# A nanobody against a DUF2283 domain-containing protein, change by change

The surface this nanobody covers on its target, a DUF2283 domain-containing protein, is a stretch of beta strands and adjoining loops. It mixes acidic side chains with aromatic and aliphatic ones. Every structure and binding outcome here comes from computation, and nothing has been measured.

Target sequence: MIKYWKDVDILDIKLKEGKYEYSEEIAEGVILDVDERGEIISIEILDISKRLDDFVVEMITRQYLIEGGKEKAGVQI

Starting nanobody: QVQLQESGGGLEQAGDSLRLSCAASGLTFDTYADGWFRQAPGKEREFVAYIIWRSGTTYYTNSVKGRFTISRDNAKNTVYLQMNSLKPEDTAVYYCARSNTTLSSFIAGEADYWGQGTQVTVSS

A model of the two together, with the target as the first chain:
């Protein structure tokens, strides 16, 4: 499941279910979320609009937008 | 039990600075993250800033980037929000929050502990 948090410019990529334990920044603005088993359950990418071409950002916005802390209807994978 | 208490709110003029404090009492975990939310009159509560305890990594909502700085003092178990270049749009009740959760869940308002709030008013 992929969500784009427009107000904070974060792309959230949920990989699998797990009980969250901690986060680790593996590169500037690239966060891994790790569960209690040591498995990666999600990836969060900060400042995504500064990392990608404007066209790609527009595509992500159309498909995965989360605005104002609320999920937009029909935006899920 | 963890309790959070905000302080430092007040009335400021546009362009001024203000520092909010959030003192925590009770058990502190290395994996916790702290943050600030705000709620303006007639609006829903919104995420402002977040800091991860372990790494010290910070995140901000776009409207405050470059103006607000979140920090912590581990010895005092206190989190700060330095607010510079204040605007009338920053007027709100500011809440501190603490959670052991992902950044995305925190931004969505999923926090384990909340303070009572402190009012910040910015006049033009």

Numbering runs sequentially along each chain and follows no antibody scheme. At the outset, the binder's CDR3 loop lies against target Trp5, Val8, Ile10, Asp12, Tyr20, Asp33 and Glu44. CDR2 reaches target Glu25, Ile31 and Leu46, and the framework adds contacts of its own. All changes are to the binder, and each trial is compared with the baseline, the best design so far.

Trial 1. Engineered into the baseline, p.Thr31Ile/p.Leu103Phe is predicted to loosen binding. Thr31 in CDR1 has no steady contact, while Leu103 in CDR3 rests on target Ile10. The variant cannot be placed reliably on the target, so its new contacts are unknown. A rigid ring may fit poorly where leucine sits, but either change could be responsible.

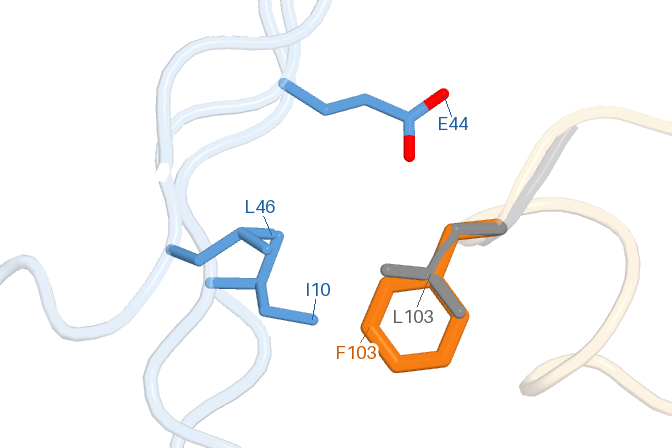
Binder p.Leu103Phe near target Ile10, Glu44 and Leu46, with the old side chain gray, the new one orange and target residues blue. Only one of the repeated predictions is pictured each time, with dashes for its possible hydrogen bonds; the text goes by what most predictions agree on, which may be fewer bonds.

Trial 2. With p.Ser104Met in place, the modelled binder plausibly binds about as well as before. The serine, in CDR3, hydrogen-bonds to target Trp5, Asp12 and Glu44. Methionine gives up those side-chain bonds, keeps the backbone bond to Glu44 and extends its packing to Ile10. Elsewhere, binder Thr101 gains a backbone bond to target Tyr20, and binder Thr61 loses its bond to target Asp7. Nonpolar contact seems to offset the lost polar bonds, and the baseline stays.

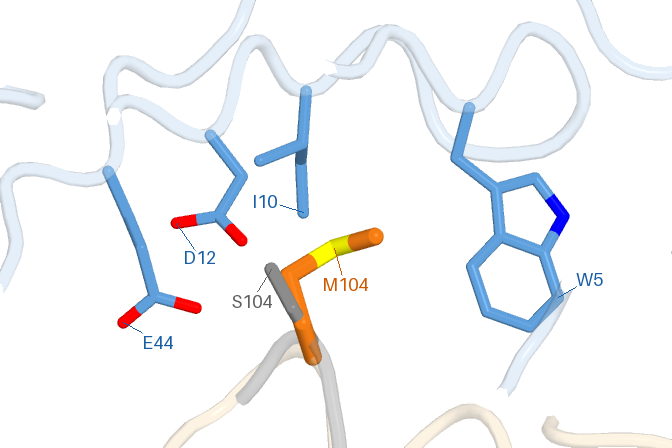
Binder p.Ser104Met with target Trp5, Ile10, Asp12 and Glu44.

Trial 3. What p.Thr57Tyr/p.Thr101Leu does to predicted binding is reduce it. Thr57 in CDR2 hydrogen-bonds to target Glu25, and Thr101 in CDR3 only grazes target Tyr20. Both replacements are bulkier and could crowd the interface, but no dependable complex emerges to show whether they do.

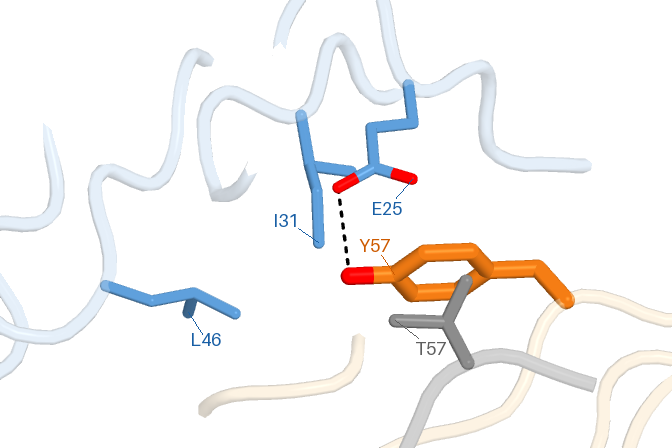
Binder p.Thr57Tyr near target Glu25, Ile31 and Leu46.

Trial 4. On this prediction, p.Thr101Tyr/p.Thr102Ile would make binding weaker. Thr102 in CDR3 normally nestles against target Tyr20 and Asp33, making it more engaged than its neighbor Thr101. The variant's position on the target is uncertain, and this trial alone cannot separate the added ring from the lost hydroxyl at 102.

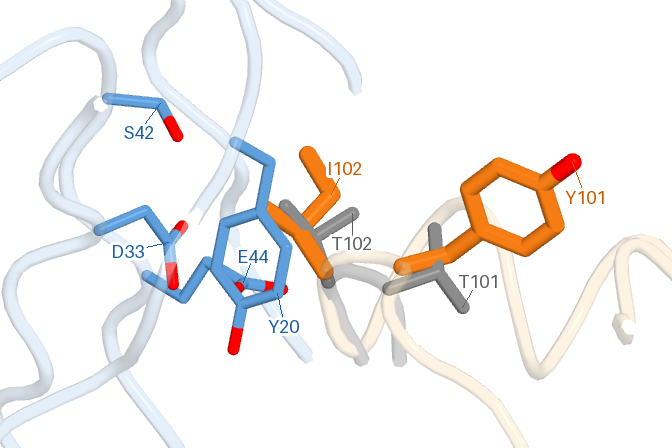
Binder p.Thr101Tyr/p.Thr102Ile near target Tyr20, Asp33, Ser42 and Glu44.

Trial 5. Introduced alone, p.Thr101Asp is predicted to preserve binding. Aspartate brushes target Tyr20 as lightly as threonine does, which may be why its charge is tolerated. Framework residues Thr61 and Asn62 lose bonds to the backbone of target Asp7 at no evident cost. The baseline is unchanged.

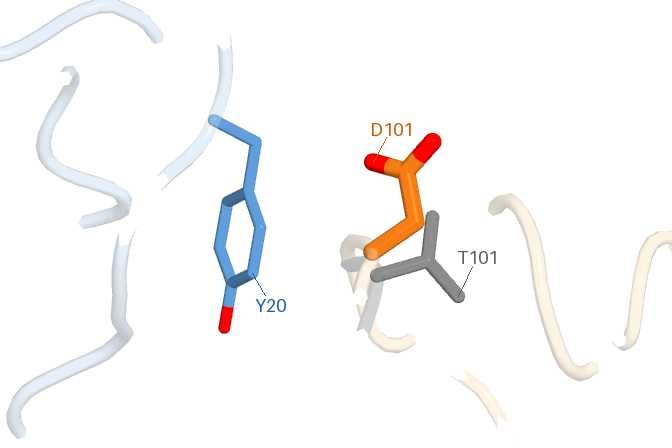
Binder p.Thr101Asp beside target Tyr20.

Trial 6. Carrying p.Thr101Leu/p.Thr102Asp, the binder is expected to bind worse. The model finds no convincing way to dock it. Aspartate at 102 would put a negative charge beside target Asp33, so repulsion is plausible, although Leu101 also appears in the weaker variant of trial 3.

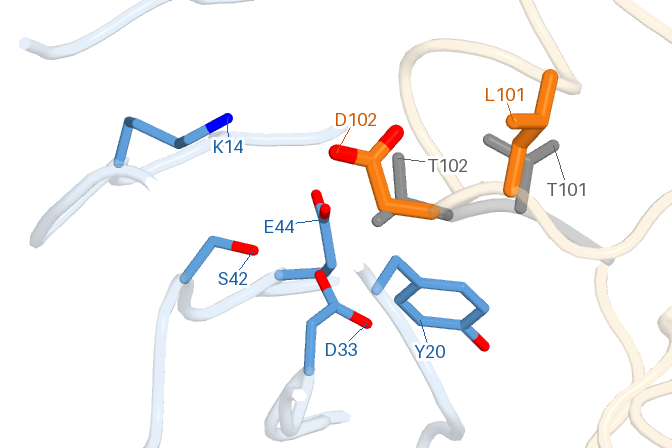
Binder p.Thr101Leu/p.Thr102Asp near target Lys14, Tyr20, Asp33, Ser42 and Glu44.

Trial 7. The computed effect of p.Asn100Ser/p.Ile107Arg is to reduce binding. In the baseline's CDR3, Asn100 leans on target Tyr20, and Ile107 covers target Trp5 and Val8. Serine has less reach, and arginine brings a charge to a greasy patch. Either could hurt, and the predicted complex is too uncertain to say which.

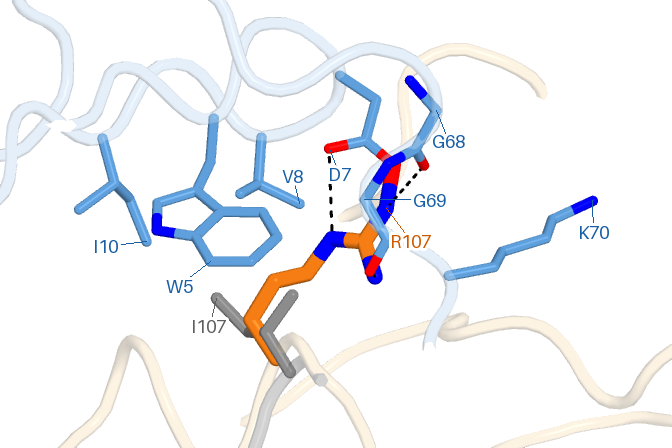
Binder p.Ile107Arg near target Trp5, Asp7, Val8, Ile10 and Lys70.

Trial 8. By this prediction, p.Thr57Glu/p.Leu103Tyr would weaken binding, and the variant has no trustworthy placement. Glutamate replaces a hydrogen-bond donor to target Glu25 with a like charge. Tyrosine, as phenylalanine does in trial 1, puts a ring where leucine meets target Ile10. Both are reasonable suspects, but neither is tested alone.

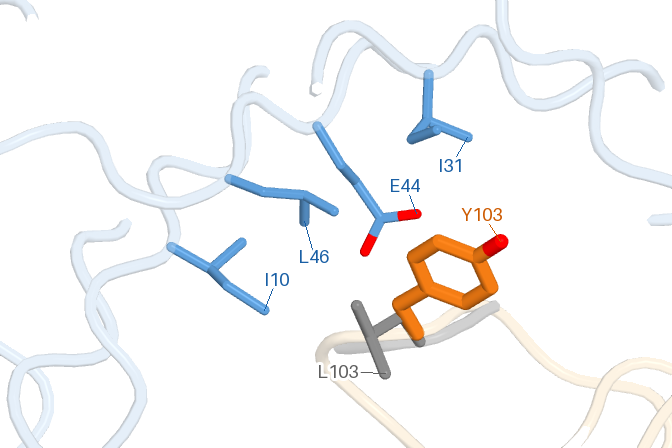
Binder p.Leu103Tyr near target Ile10, Ile31, Glu44 and Leu46.

Trial 9. Built into the baseline by itself, p.Thr102Ile loosens predicted binding. The contacts with target Tyr20 and Asp33 give way to an unresolved complex. Isoleucine keeps threonine's branching but is larger and lacks the hydroxyl, suggesting that this spot prefers a small polar group. This change could be enough to explain trial 4.

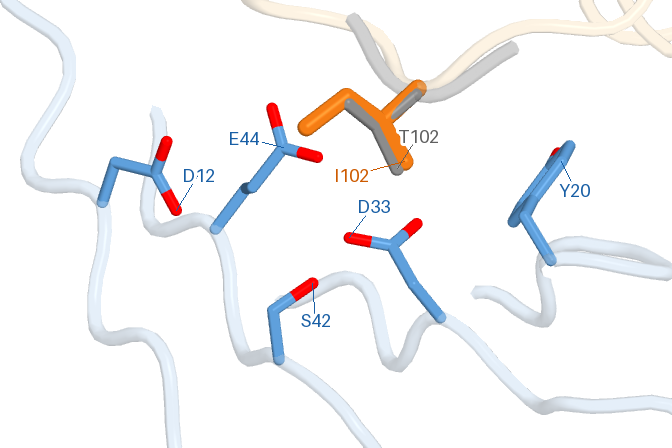
Binder p.Thr102Ile near target Asp12, Tyr20, Asp33, Ser42 and Glu44.

Trial 10. With p.Thr31Asn/p.Asn100Lys in place, the modelled binder plausibly binds better. Lys100 keeps the contact with target Tyr20, lies along Glu21 and forms a salt bridge with it. Asn31 hydrogen-bonds to the same glutamate, where threonine had no stable partner. In CDR2, Arg54 now meets target Tyr22, and Tyr59 touches target Val8 and bonds to its backbone. A positive charge and an amide donor both suit a carboxylate, so the credit cannot be divided. Both changes enter the baseline.

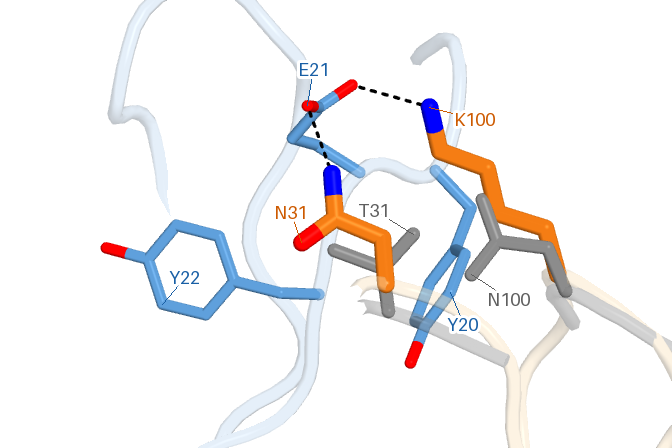
Binder p.Thr31Asn/p.Asn100Lys with target Tyr20, Glu21 and Tyr22.

Trial 11. What p.Ser55Asp/p.Thr57Ser does to predicted binding is essentially nothing. CDR2 position 55 only skims target Glu25 with either side chain. Ser57 loses threonine's hydrogen bond to that glutamate, while binder Thr101 gains a backbone bond to target Tyr20. The Glu25 bond appears dispensable here, and neither change is kept.

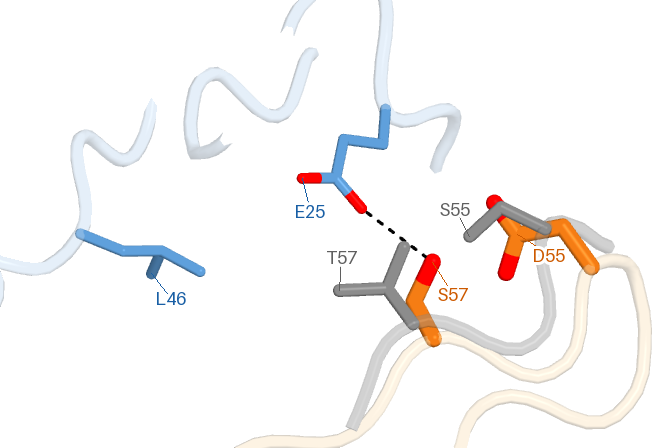
Binder p.Ser55Asp/p.Thr57Ser near target Glu25 and Leu46.

Trial 12. On this prediction, p.Ser104Thr/p.Ala111Val would make binding stronger. Threonine retains serine's hydrogen bonds to target Asp12 and Glu44 and its contact with Trp5, and adds packing against Glu44. Binder Thr101 also picks up the backbone bond to target Tyr20. Position 111 in CDR3 has no lasting target contact before or after. A methyl group added without sacrificing the hydroxyl is the more visible explanation, though valine could help shape the loop. Both are carried forward.

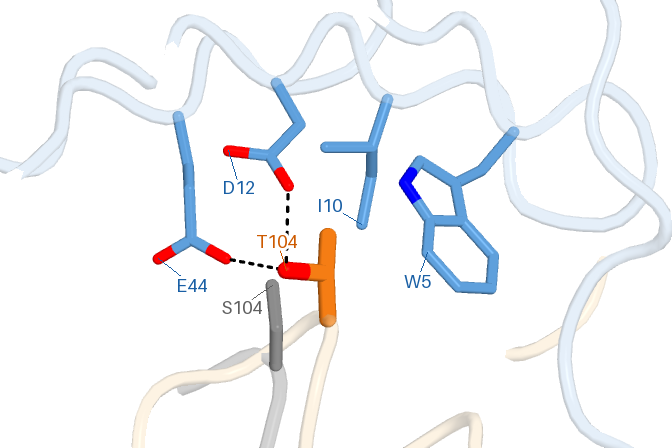
Binder p.Ser104Thr with target Trp5, Ile10, Asp12 and Glu44.

Trial 13. Added to this baseline, p.Thr101Val preserves predicted binding. The hydrogen bond to target Tyr20 comes from the binder's backbone, so it survives the swap of a hydroxyl for a methyl. With nothing gained, threonine stays.

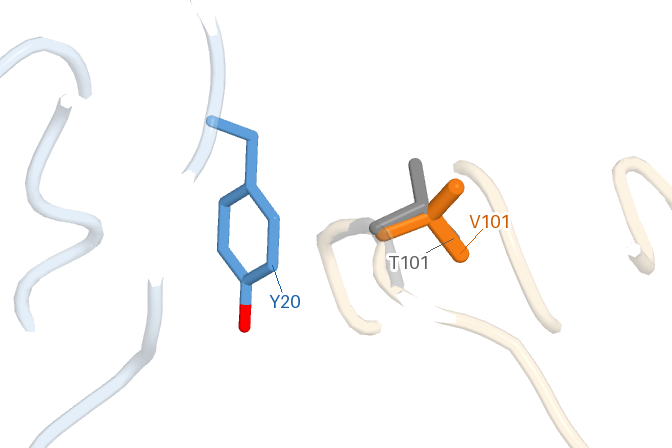
Binder p.Thr101Val beside target Tyr20.

Trial 14. With p.Thr104Ser/p.Ile107Leu, the binder is expected to bind worse. Serine gains a hydrogen bond to target Trp5 but loses the packing against Glu44, and binder Thr101's bond to target Tyr20 disappears. Leucine touches target Trp5 as well as Val8, whereas isoleucine in this baseline touches only Val8. New contacts evidently need not mean stronger predicted binding. The result fits a useful methyl at 104, though leucine may share the blame.

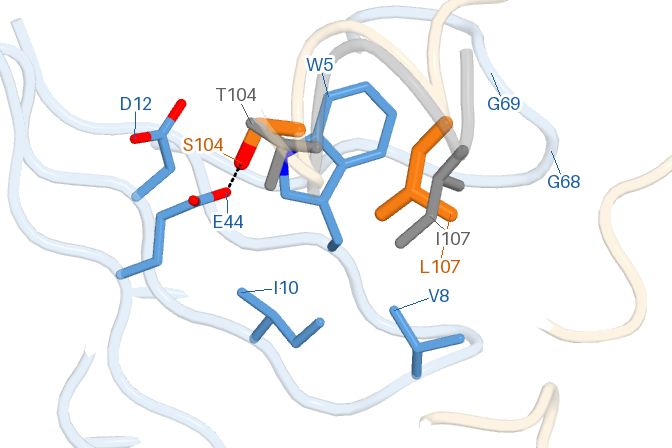
Binder p.Thr104Ser/p.Ile107Leu with target Trp5, Val8, Ile10, Asp12 and Glu44.

Trial 15. The modelled effect of p.Ile52Ala/p.Thr102Trp is to reduce binding. Alanine drops CDR2's faint contact with target Ser23 and Ile31. Tryptophan still meets target Tyr20 and Asp33 and reaches Glu44 too. However, binder Asn31 loses a bond to target Glu21 and its contact with Tyr22, and binder Thr57 no longer presses against target Glu25. The large ring may push neighboring loops out of position, or the shortened side chain at 52 may leave them less supported.

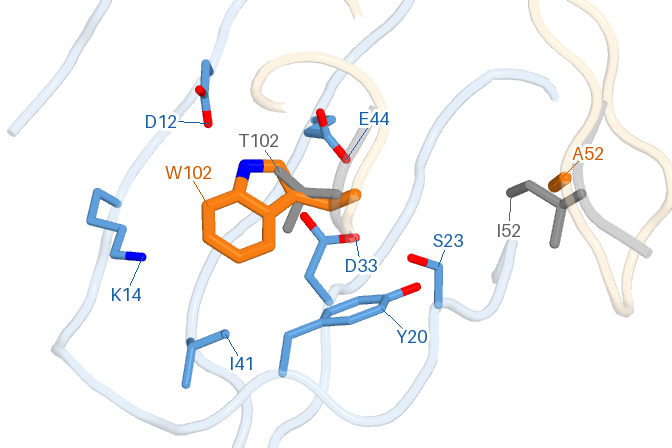
Binder p.Ile52Ala/p.Thr102Trp with target Tyr20, Ser23, Asp33 and Glu44.

Trial 16. By this prediction, p.Trp53Ile would strengthen binding. Neither side chain at this CDR2 position makes steady contact with the target, so the contacts do not explain the gain. An effect on loop shape is possible but unproven. Isoleucine joins the baseline.

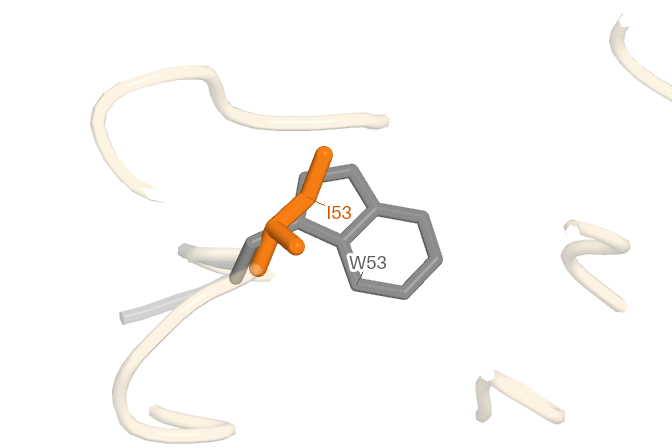
Binder p.Trp53Ile, with no target residue close enough to be drawn.

Trial 17. Engineered into the baseline, p.Tyr32Asn/p.Thr101Val loosens predicted binding. Position 32 in CDR1 has no regular target contact in either form. Yet Val101 now only grazes target Tyr20, without the backbone bond, and binder Thr104 loses its packing against target Glu44. Since valine is neutral on the earlier baseline of trial 13, suspicion falls on the loss of Tyr32, whose ring may brace CDR3.

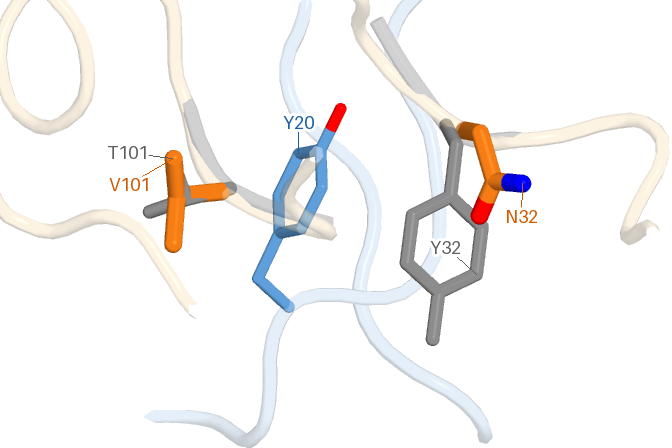
Binder p.Tyr32Asn/p.Thr101Val with target Tyr20.

The best design overall is the one from trial 16, carrying p.Thr31Asn/p.Trp53Ile/p.Asn100Lys/p.Ser104Thr/p.Ala111Val. Its predicted binding is far better than the starting nanobody's, and its modelled interface is moderately confident.

Final nanobody: QVQLQESGGGLEQAGDSLRLSCAASGLTFDNYADGWFRQAPGKEREFVAYIIIRSGTTYYTNSVKGRFTISRDNAKNTVYLQMNSLKPEDTAVYYCARSKTTLTSFIAGEVDYWGQGTQVTVSS

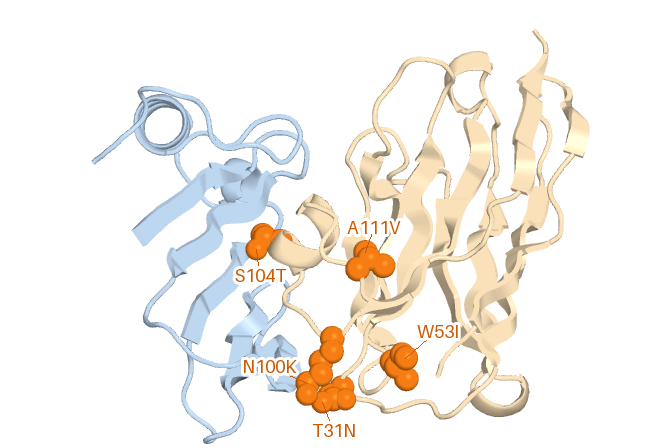
The whole final complex, with the target pale blue, the binder pale orange and side chains that differ from the start as orange spheres.

For this target, the predictions favor an interface centered on CDR3. Binder Lys100 and Asn31, tested as a pair, supply a positive charge and a hydrogen-bond donor for target Glu21. Position 102 does best with small, polar threonine against target Tyr20 and Asp33. Threonine at 104 bonds to target Asp12 and Glu44 while packing against Trp5 and Ile10. Aliphatic Leu103 and Ile107 cover target Ile10 and Val8. Binder Tyr59 and Lys65, never varied, add contacts around target Val8, Leu46 and Asp47.

Position 101 works through its backbone and tolerates valine or aspartate, and positions 55 and 57 accept aspartate and serine together. Away from the contacts, the predictions favor Ile53 and, less certainly, Tyr32 and Val111. The clearest thing to avoid is isoleucine at 102. Evidence from paired changes also argues against aspartate or tryptophan there, leucine at 101, aromatic rings at 103, arginine at 107, and tyrosine or glutamate at 57.